# Variants of an antibody against the YbcJ S4-like protein of Desulfofustis

The target was the ribosome-associated protein YbcJ from Desulfofustis, a small S4-like RNA-binding protein, shown here as a sequence that may be one domain of it.

Target sequence: MEPICKHLRPPHFPTDDQMKEHVVEIGGYPIRLGQFLKHASVVSDGAAAKELIRTHRIEVNGVIETRRGRQLQPGDRVCFDTTCYICR

The binder was an antibody Fv, one heavy-chain and one light-chain variable domain. Residues are numbered sequentially along each chain shown, not by an antibody scheme.

Starting design: VH: EVQLVESGGGLVQPGGSLRLSCAASGFTLSNSYMHWVRQAPGKGLEWVAYINTGNGYTYYADSVKGRFTISADTSKNTAYLQMNSLRAEDTAVYYCAREVFDPSRGTSAFAYWGQGTLVTVSS VL: DIQMTQSPSSLSASVGDRVTITCRASQSILNFLAWYQQKPGKAPKLLIYSASTLQSGVPSRFSGSRSGTDFTLTISSLQPEDFATYYCQQTLDRAGFTFGQGTKVEIK

Every structure and every effect on binding described here was computed by a prediction model; nothing was measured at the bench.

In the starting model, both chains met a polar, highly charged surface. Light-chain CDR-L3 lay along target T55, H56 and R57: T91 and L92 gave backbone H-bonds to R57, R94 paired backbone to backbone with T55, and the R94 side chain formed a salt bridge with target D81. Light-chain Q27 H-bonded to target R54, and F32 packed on R57. The heavy chain covered the acidic side, with Y33 and F101 against target D81 and N55 H-bonded to target E59. Heavy-chain Y57 packed on target I64.

Each variant was compared with the template, meaning the best design so far.

## 1. Heavy-chain S108→L with light-chain S28→I

This variant carried a CDR-H3 mutation, S108→L, and a CDR-L1 mutation, S28→I. Together they brought a large predicted loss, and the starting design stayed the template. Heavy-chain S108 had only grazed target R57, and light-chain S28 had skimmed E51 and R54. The model could not place the variant reliably, so its new contacts are unknown. One plausible reason is that both mutations put bulky, greasy side chains beside charged target residues.

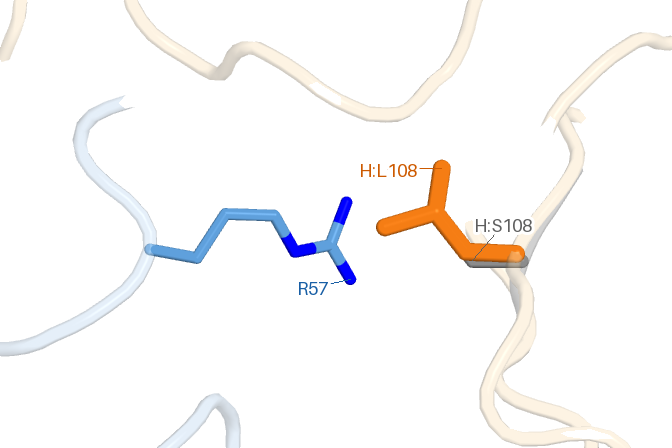
Heavy-chain S108→L laid onto the earlier design's pose, with the old side chain in gray, the new one in orange and target R57 in blue. These views use one predicted model apiece and draw its polar contacts as dashes; the discussion ignores those that don't recur across predictions.

## 2. Light-chain A95→P

The single mutation was A95→P in CDR-L3. It was predicted to diminish binding greatly, so the template did not change. A95 had packed its small side chain on target H56. No trustworthy placement emerged for P95. Proline is rigid, and it may have disturbed a loop whose neighboring residues bond to the target through their backbones.

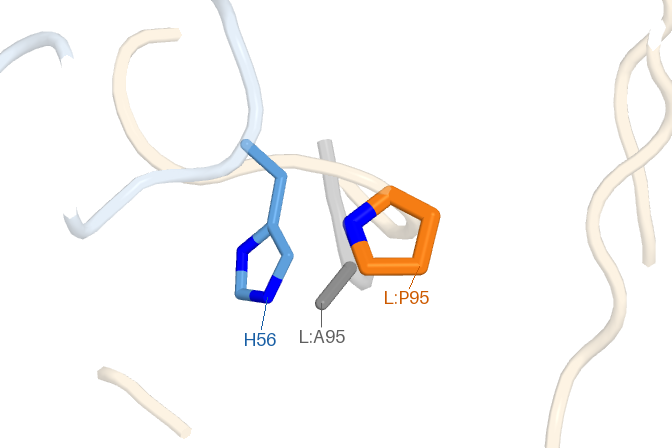
Light-chain A95→P laid onto the earlier design's pose, with target H56.

## 3. Light-chain S28→G with light-chain L92→E

Two light-chain mutations were combined, S28→G in CDR-L1 and L92→E in CDR-L3. The result was a severe predicted loss, and the template was kept. S28 had made only slight contact with target E51 and R54. L92 did more, packing on target T55 while its backbone H-bonded to R57. The variant's own pose was too uncertain to read. Swapping a greasy side chain for a charged one probably cost the packing on T55, though the pair was never separated.

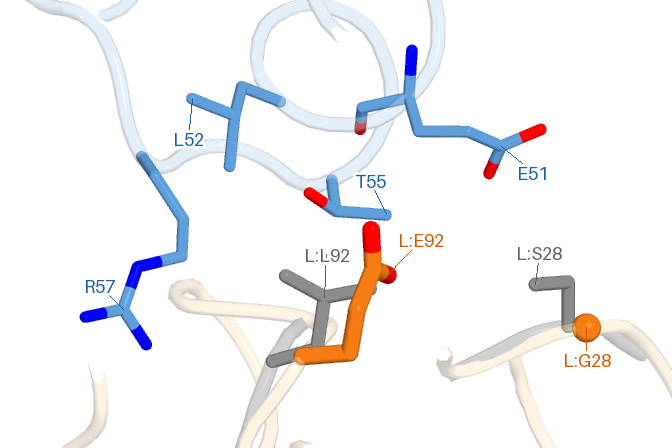
Light-chain L92→E and S28→G laid onto the earlier design's pose, with target E51, L52, T55 and R57.

## 4. Heavy-chain Y33→L with heavy-chain N52→G

Here Y33→L in CDR-H1 was paired with N52→G in CDR-H2. Binding was predicted to fall sharply, and the starting design remained the template. Y33 had laid its aromatic ring on target D81 and T82, while N52 sat at the edge of E59 with little contact. The model gave no dependable view of what replaced them. The variant gave up an aromatic ring and a polar side chain at once, which may explain the loss without showing which mattered more.

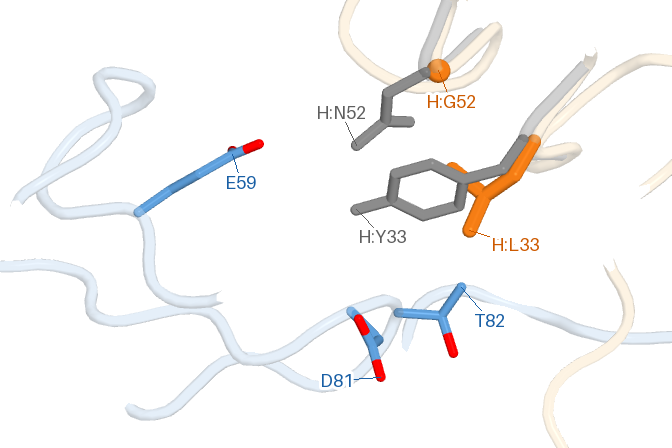
Heavy-chain Y33→L and N52→G laid onto the earlier design's pose, with target E59, D81 and T82.

## 5. Heavy-chain F101→W

This variant changed one CDR-H3 residue, F101→W. A large predicted loss followed, and the mutation was dropped. F101 had packed on target D81. Where W101 would go could not be modelled with confidence. Tryptophan is larger than phenylalanine, and the added bulk may simply not have suited this spot beside an acid.

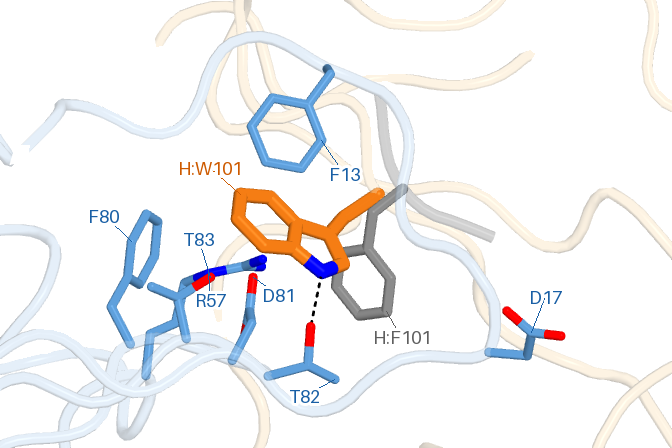
Heavy-chain F101→W, with target residues including R57, D81 and T82.

## 6. Heavy-chain N55→E with light-chain F32→L

The mutations were N55→E in CDR-H2 and F32→L in CDR-L1. The variant was predicted to bind far more weakly than the template, which stayed in place. N55 had H-bonded to target E59, and light-chain F32 had packed on target R57. Neither new contact could be judged, because the predicted pose was unreliable. A likely contributor is charge: E55 would set one acid against another at E59. The loss of the F32 ring cannot be ruled out as a cause.

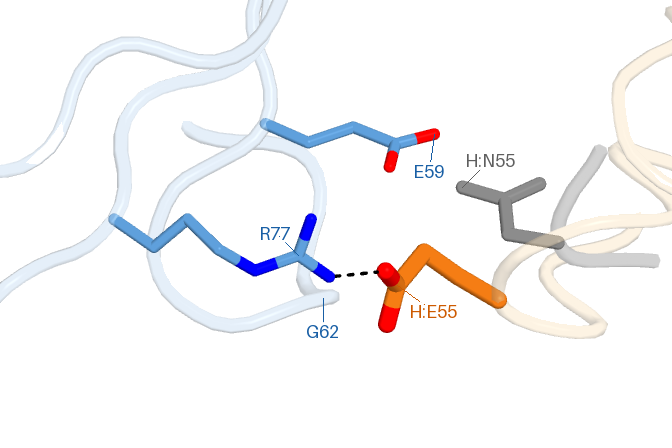
Heavy-chain N55→E, with target E59, G62 and R77.

## 7. Light-chain D93→L

Only D93→L in CDR-L3 was made. The model again predicted a large loss, leaving the template as it was. D93 had packed on target T55 and H-bonded to H56. Its replacement had no pose worth interpreting. Leucine cannot form a side-chain H-bond, and a greasy group may be a poor match for this polar pair.

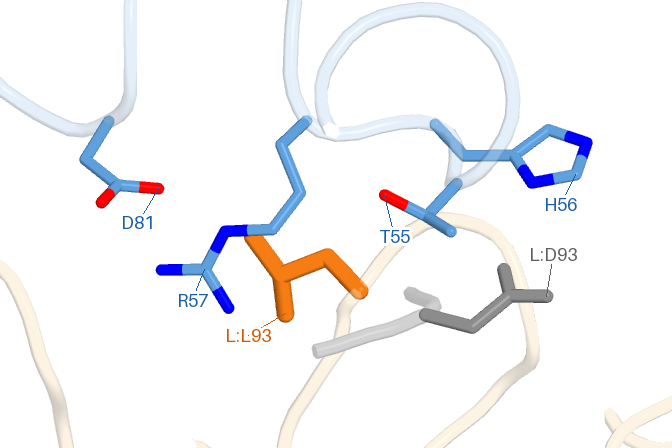
Light-chain D93→L laid onto the earlier design's pose, with target T55, H56, R57 and D81.

## 8. Heavy-chain R98→L with light-chain D93→F

This variant joined R98→L in CDR-H3 to D93→F in CDR-L3. It too was predicted to lose a great deal of binding, and neither mutation was carried forward. R98 had made only passing contact with target P14 and T15, whereas D93 had packed on T55 and H-bonded to H56. The new arrangement was left unresolved. Both mutations traded a charged side chain for a greasy one, a change that may suit this polar surface badly.

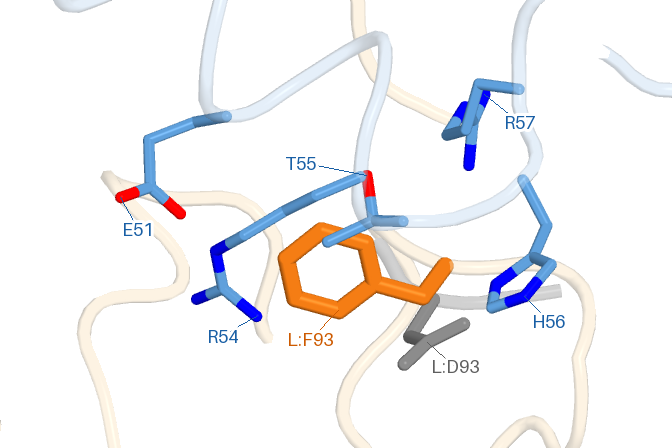
Light-chain D93→F laid onto the earlier design's pose, with target E51, R54, T55, H56 and R57.

## 9. Heavy-chain N55→E with light-chain R94→K

N55→E in CDR-H2 was tried together with R94→K in CDR-L3. The outcome was another large predicted loss, and the template still stood. N55 had H-bonded to target E59. R94 had paired backbone to backbone with T55, packed on H56 and R57, and formed a salt bridge with D81, despite lying near the like charge of R57. How K94 and E55 would sit could not be told from the model. Lysine keeps the positive charge, so the acid placed near E59 is the simpler suspect, but the two mutations were not tested apart.

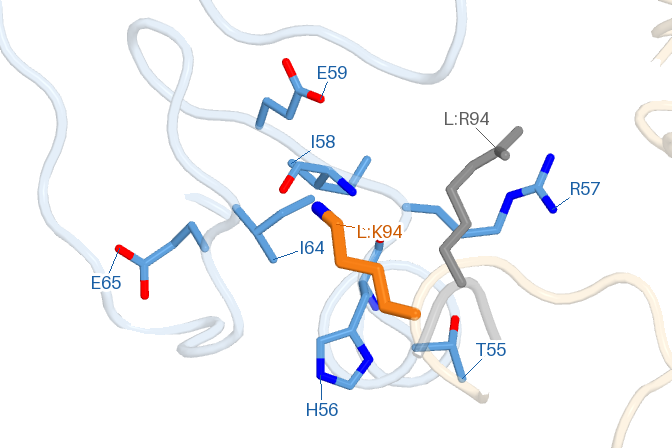
Light-chain R94→K laid onto the earlier design's pose, with target residues including T55, H56, R57 and E59.

## 10. Heavy-chain F101→N

The CDR-H3 mutation F101→N was made alone. It gave a clear predicted gain and became the new template. F101 had packed on target D81, and N101 still packed there, although the whole pose shifted. Asparagine is smaller and polar, which probably suits a place beside an acid better than an aromatic ring does.

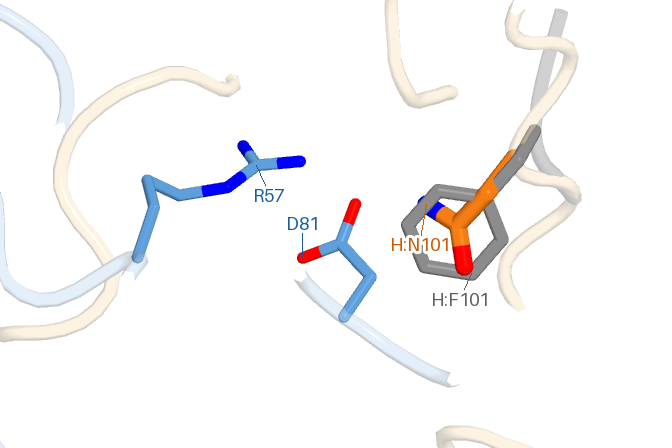
Heavy-chain F101→N, with the old binder laid onto the new pose and target R57 and D81 shown.

## 11. Heavy-chain Y57→R with light-chain Y49→I

To the N101 template were added Y57→R in CDR-H2 and Y49→I in the light-chain framework. The pair was predicted to boost binding, and both were carried forward. Y57 had packed on target I64. R57 kept that packing and added a salt bridge with target E59 and an H-bond to the backbone of G62. Light-chain residue 49 had no steady target contact before or after. The pose also moved, bringing heavy-chain R98 into a salt bridge with target D17 and light-chain F32 onto L52. A polar side chain that can bond to acidic E59 is a reasonable explanation, but the share of Y49→I is unknown.

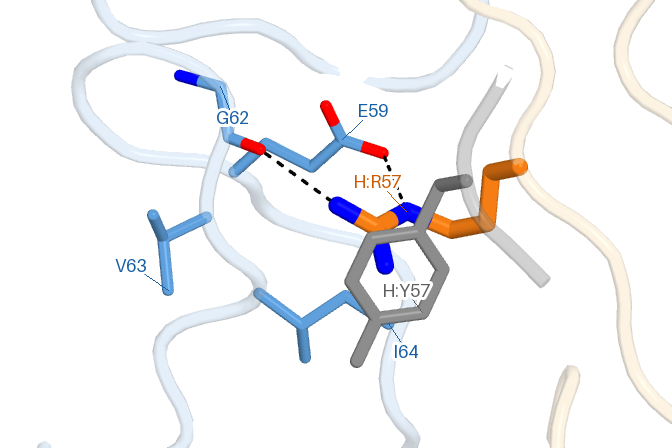
Heavy-chain Y57→R, with target E59, G62, V63 and I64.

## 12. Heavy-chain N31→F with heavy-chain Y112→W

The mutations were N31→F in CDR-H1 and Y112→W in CDR-H3. Predicted binding was essentially unchanged, so the template was retained without them. N31 had packed on target M19 and T82; F31 packed on D17, Q18 and M19 instead. Residue 112 touched nothing steadily in either form. Elsewhere, light-chain S28 gained a backbone H-bond to target R54 and L30 packed on A48, while heavy-chain Y33 left T82 and light-chain F32 left L52. These gains and losses may have roughly cancelled.

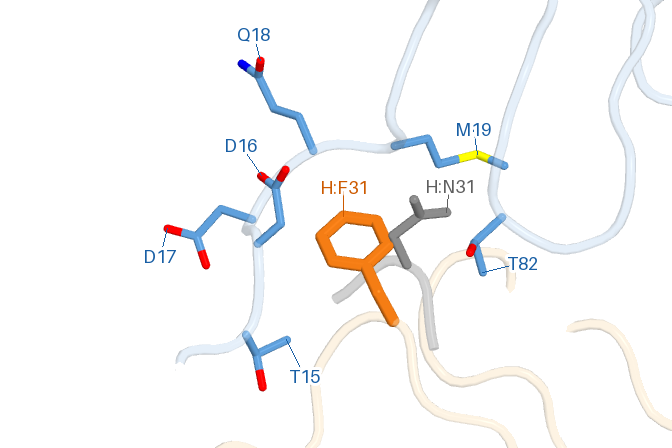
Heavy-chain N31→F, with target residues including D17, Q18, M19 and T82.

## 13. Heavy-chain S104→D

One CDR-H3 residue was changed, S104→D. The model predicted no real difference, and the template was kept. Neither S104 nor D104 had a steady contact with the target, so an added negative charge here probably had little to act on.

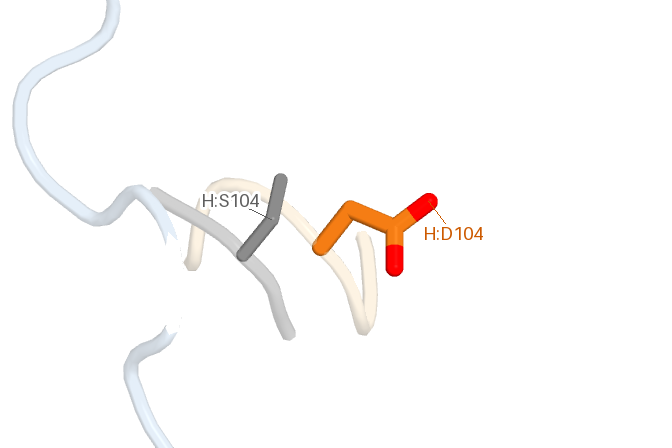
Heavy-chain S104→D, with no target residue close enough to be drawn.

## 14. Heavy-chain R57→E with light-chain D93→H

This variant combined R57→E in CDR-H2 with D93→H in CDR-L3. It suffered a large predicted loss, and the template survived. R57 had held a salt bridge with target E59, an H-bond to the backbone of G62 and packing on I64; E57 only brushed I64. H93 kept the packing on target T55 but not the H-bond to H56. The pose shifted, and light-chain R94 lost its backbone pairing with T55 and its packing on H56. Repulsion between E57 and target E59 likely contributed, though D93→H may have as well.

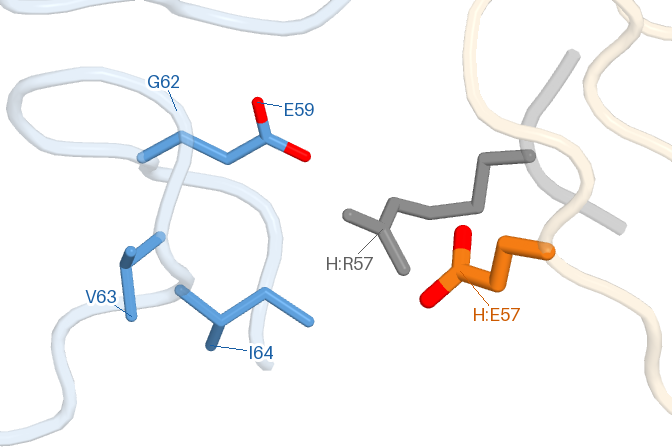
Heavy-chain R57→E, with target E59, G62, V63 and I64.

## 15. Heavy-chain N101→F

This mutation, N101→F in CDR-H3, restored the original phenylalanine in the current template. It was predicted to weaken binding, a plain loss, and was not kept. N101 had touched target R57 and D81 only lightly, while F101 packed on D81. Light-chain L30 also gained packing on A48, and heavy-chain E99 moved out of reach of its like charge at D81. These contacts do not explain the loss. It does agree with the idea that a greasy ring is a poor partner for D81.

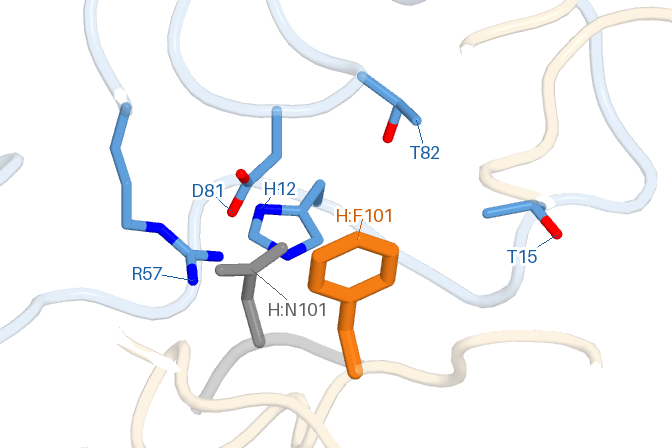
Heavy-chain N101→F, with target H12, T15, R57, D81 and T82.

## 16. Light-chain L30→R

The single mutation was L30→R in CDR-L1. Despite several new contacts, it was a predicted loss of plain size, and the template stayed. L30 had packed on target E51. R30 formed a salt bridge with E51, H-bonded to the backbone of P3 and packed on P3 and I4. But the pose shifted: heavy-chain Y59 gained packing on I64, while R98 lost its salt bridge with D17 and light-chain F32 its packing on L52. The new local bonds may not have paid for what was lost elsewhere.

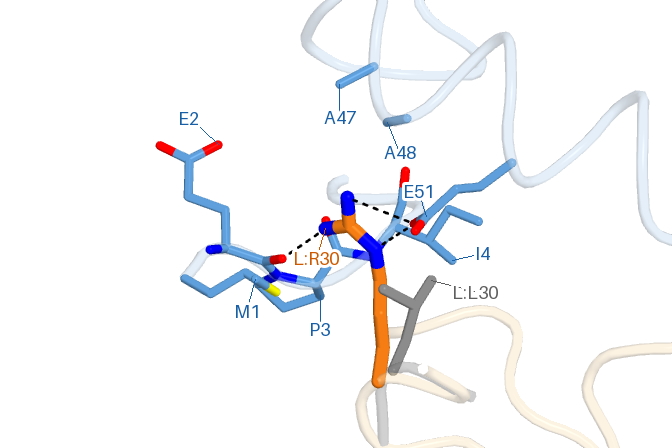
Light-chain L30→R, with the old binder laid onto the new pose and target residues including P3, I4 and E51 shown.

## 17. Heavy-chain R57→N with light-chain A95→R

The mutations were R57→N in CDR-H2 and A95→R in CDR-L3. Together they produced a clear predicted gain and replaced the template. N57 gave up the salt bridge with target E59 and the packing on I64, but H-bonded to E59 and to the backbone of G62. R95 still packed on target H56 and added an H-bond to the backbone of R54, despite the like charge there. Heavy-chain N52 gained an H-bond to E59 and N101 one to D81, while light-chain L30 lost its packing on E51 and D93 its H-bond to H56. The added polar bonds may outweigh those losses; neither mutation can be credited alone.

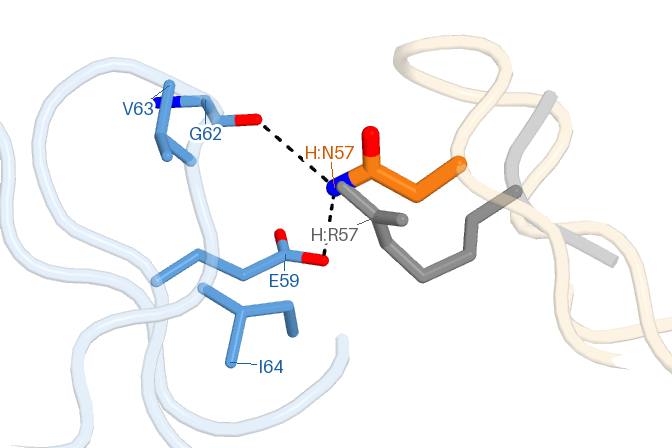
Heavy-chain R57→N, with target E59, G62, V63 and I64.

## The final design

The variant from section 17 was the best overall, with a large predicted gain over the starting design. It carries heavy-chain Y57→N and F101→N and light-chain Y49→I and A95→R.

Final design: VH: EVQLVESGGGLVQPGGSLRLSCAASGFTLSNSYMHWVRQAPGKGLEWVAYINTGNGNTYYADSVKGRFTISADTSKNTAYLQMNSLRAEDTAVYYCAREVNDPSRGTSAFAYWGQGTLVTVSS VL: DIQMTQSPSSLSASVGDRVTITCRASQSILNFLAWYQQKPGKAPKLLIISASTLQSGVPSRFSGSRSGTDFTLTISSLQPEDFATYYCQQTLDRRGFTFGQGTKVEIK

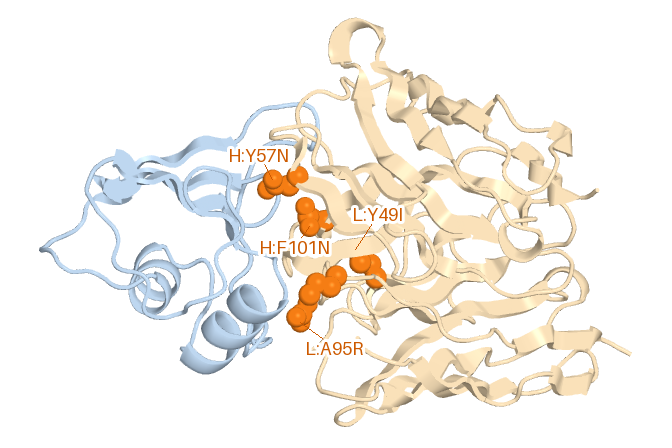
The whole final complex, with the target in pale blue, the binder in pale orange and the side chains that differ from the start as orange spheres.

## What this target wants from a binder

The predictions favor a polar heavy-chain patch facing the target's acids. In the final model, heavy-chain N52, N55 and N57 all H-bond to target E59. Position 57 did well as arginine and then as asparagine, and badly as glutamate, always with a partner mutation. That points to a neutral or positive polar side chain there, and away from an acid. Glutamate at 55 also failed both times, again in company.

Heavy-chain 101 gives the cleanest lesson, because each change there was made alone. Beside target D81, small, polar asparagine was favored over phenylalanine, and tryptophan did badly. Nearby, heavy-chain Y33 packs on D81 and T82 and is best left aromatic, though its only test also altered N52. Heavy-chain R98 is worth keeping positive for its salt bridge with target D17.

On the light chain, CDR-L3 carries much of the interface. T91 and L92 bond through their backbones to target R57, and R94 joins T55, H56, R57 and D81. The predictions favor keeping L92 greasy and R94 as arginine, though both were tested only in pairs. D93 is best left alone: leucine failed by itself, and phenylalanine and histidine failed in pairs. At 95, rigid proline should be avoided, while a long polar arginine looks promising but unproven on its own.

Finally, a new contact is not automatically a gain. Light-chain L30→R added a salt bridge and still lost, so a mutation is best judged by the whole predicted interface, not by its own bonds alone.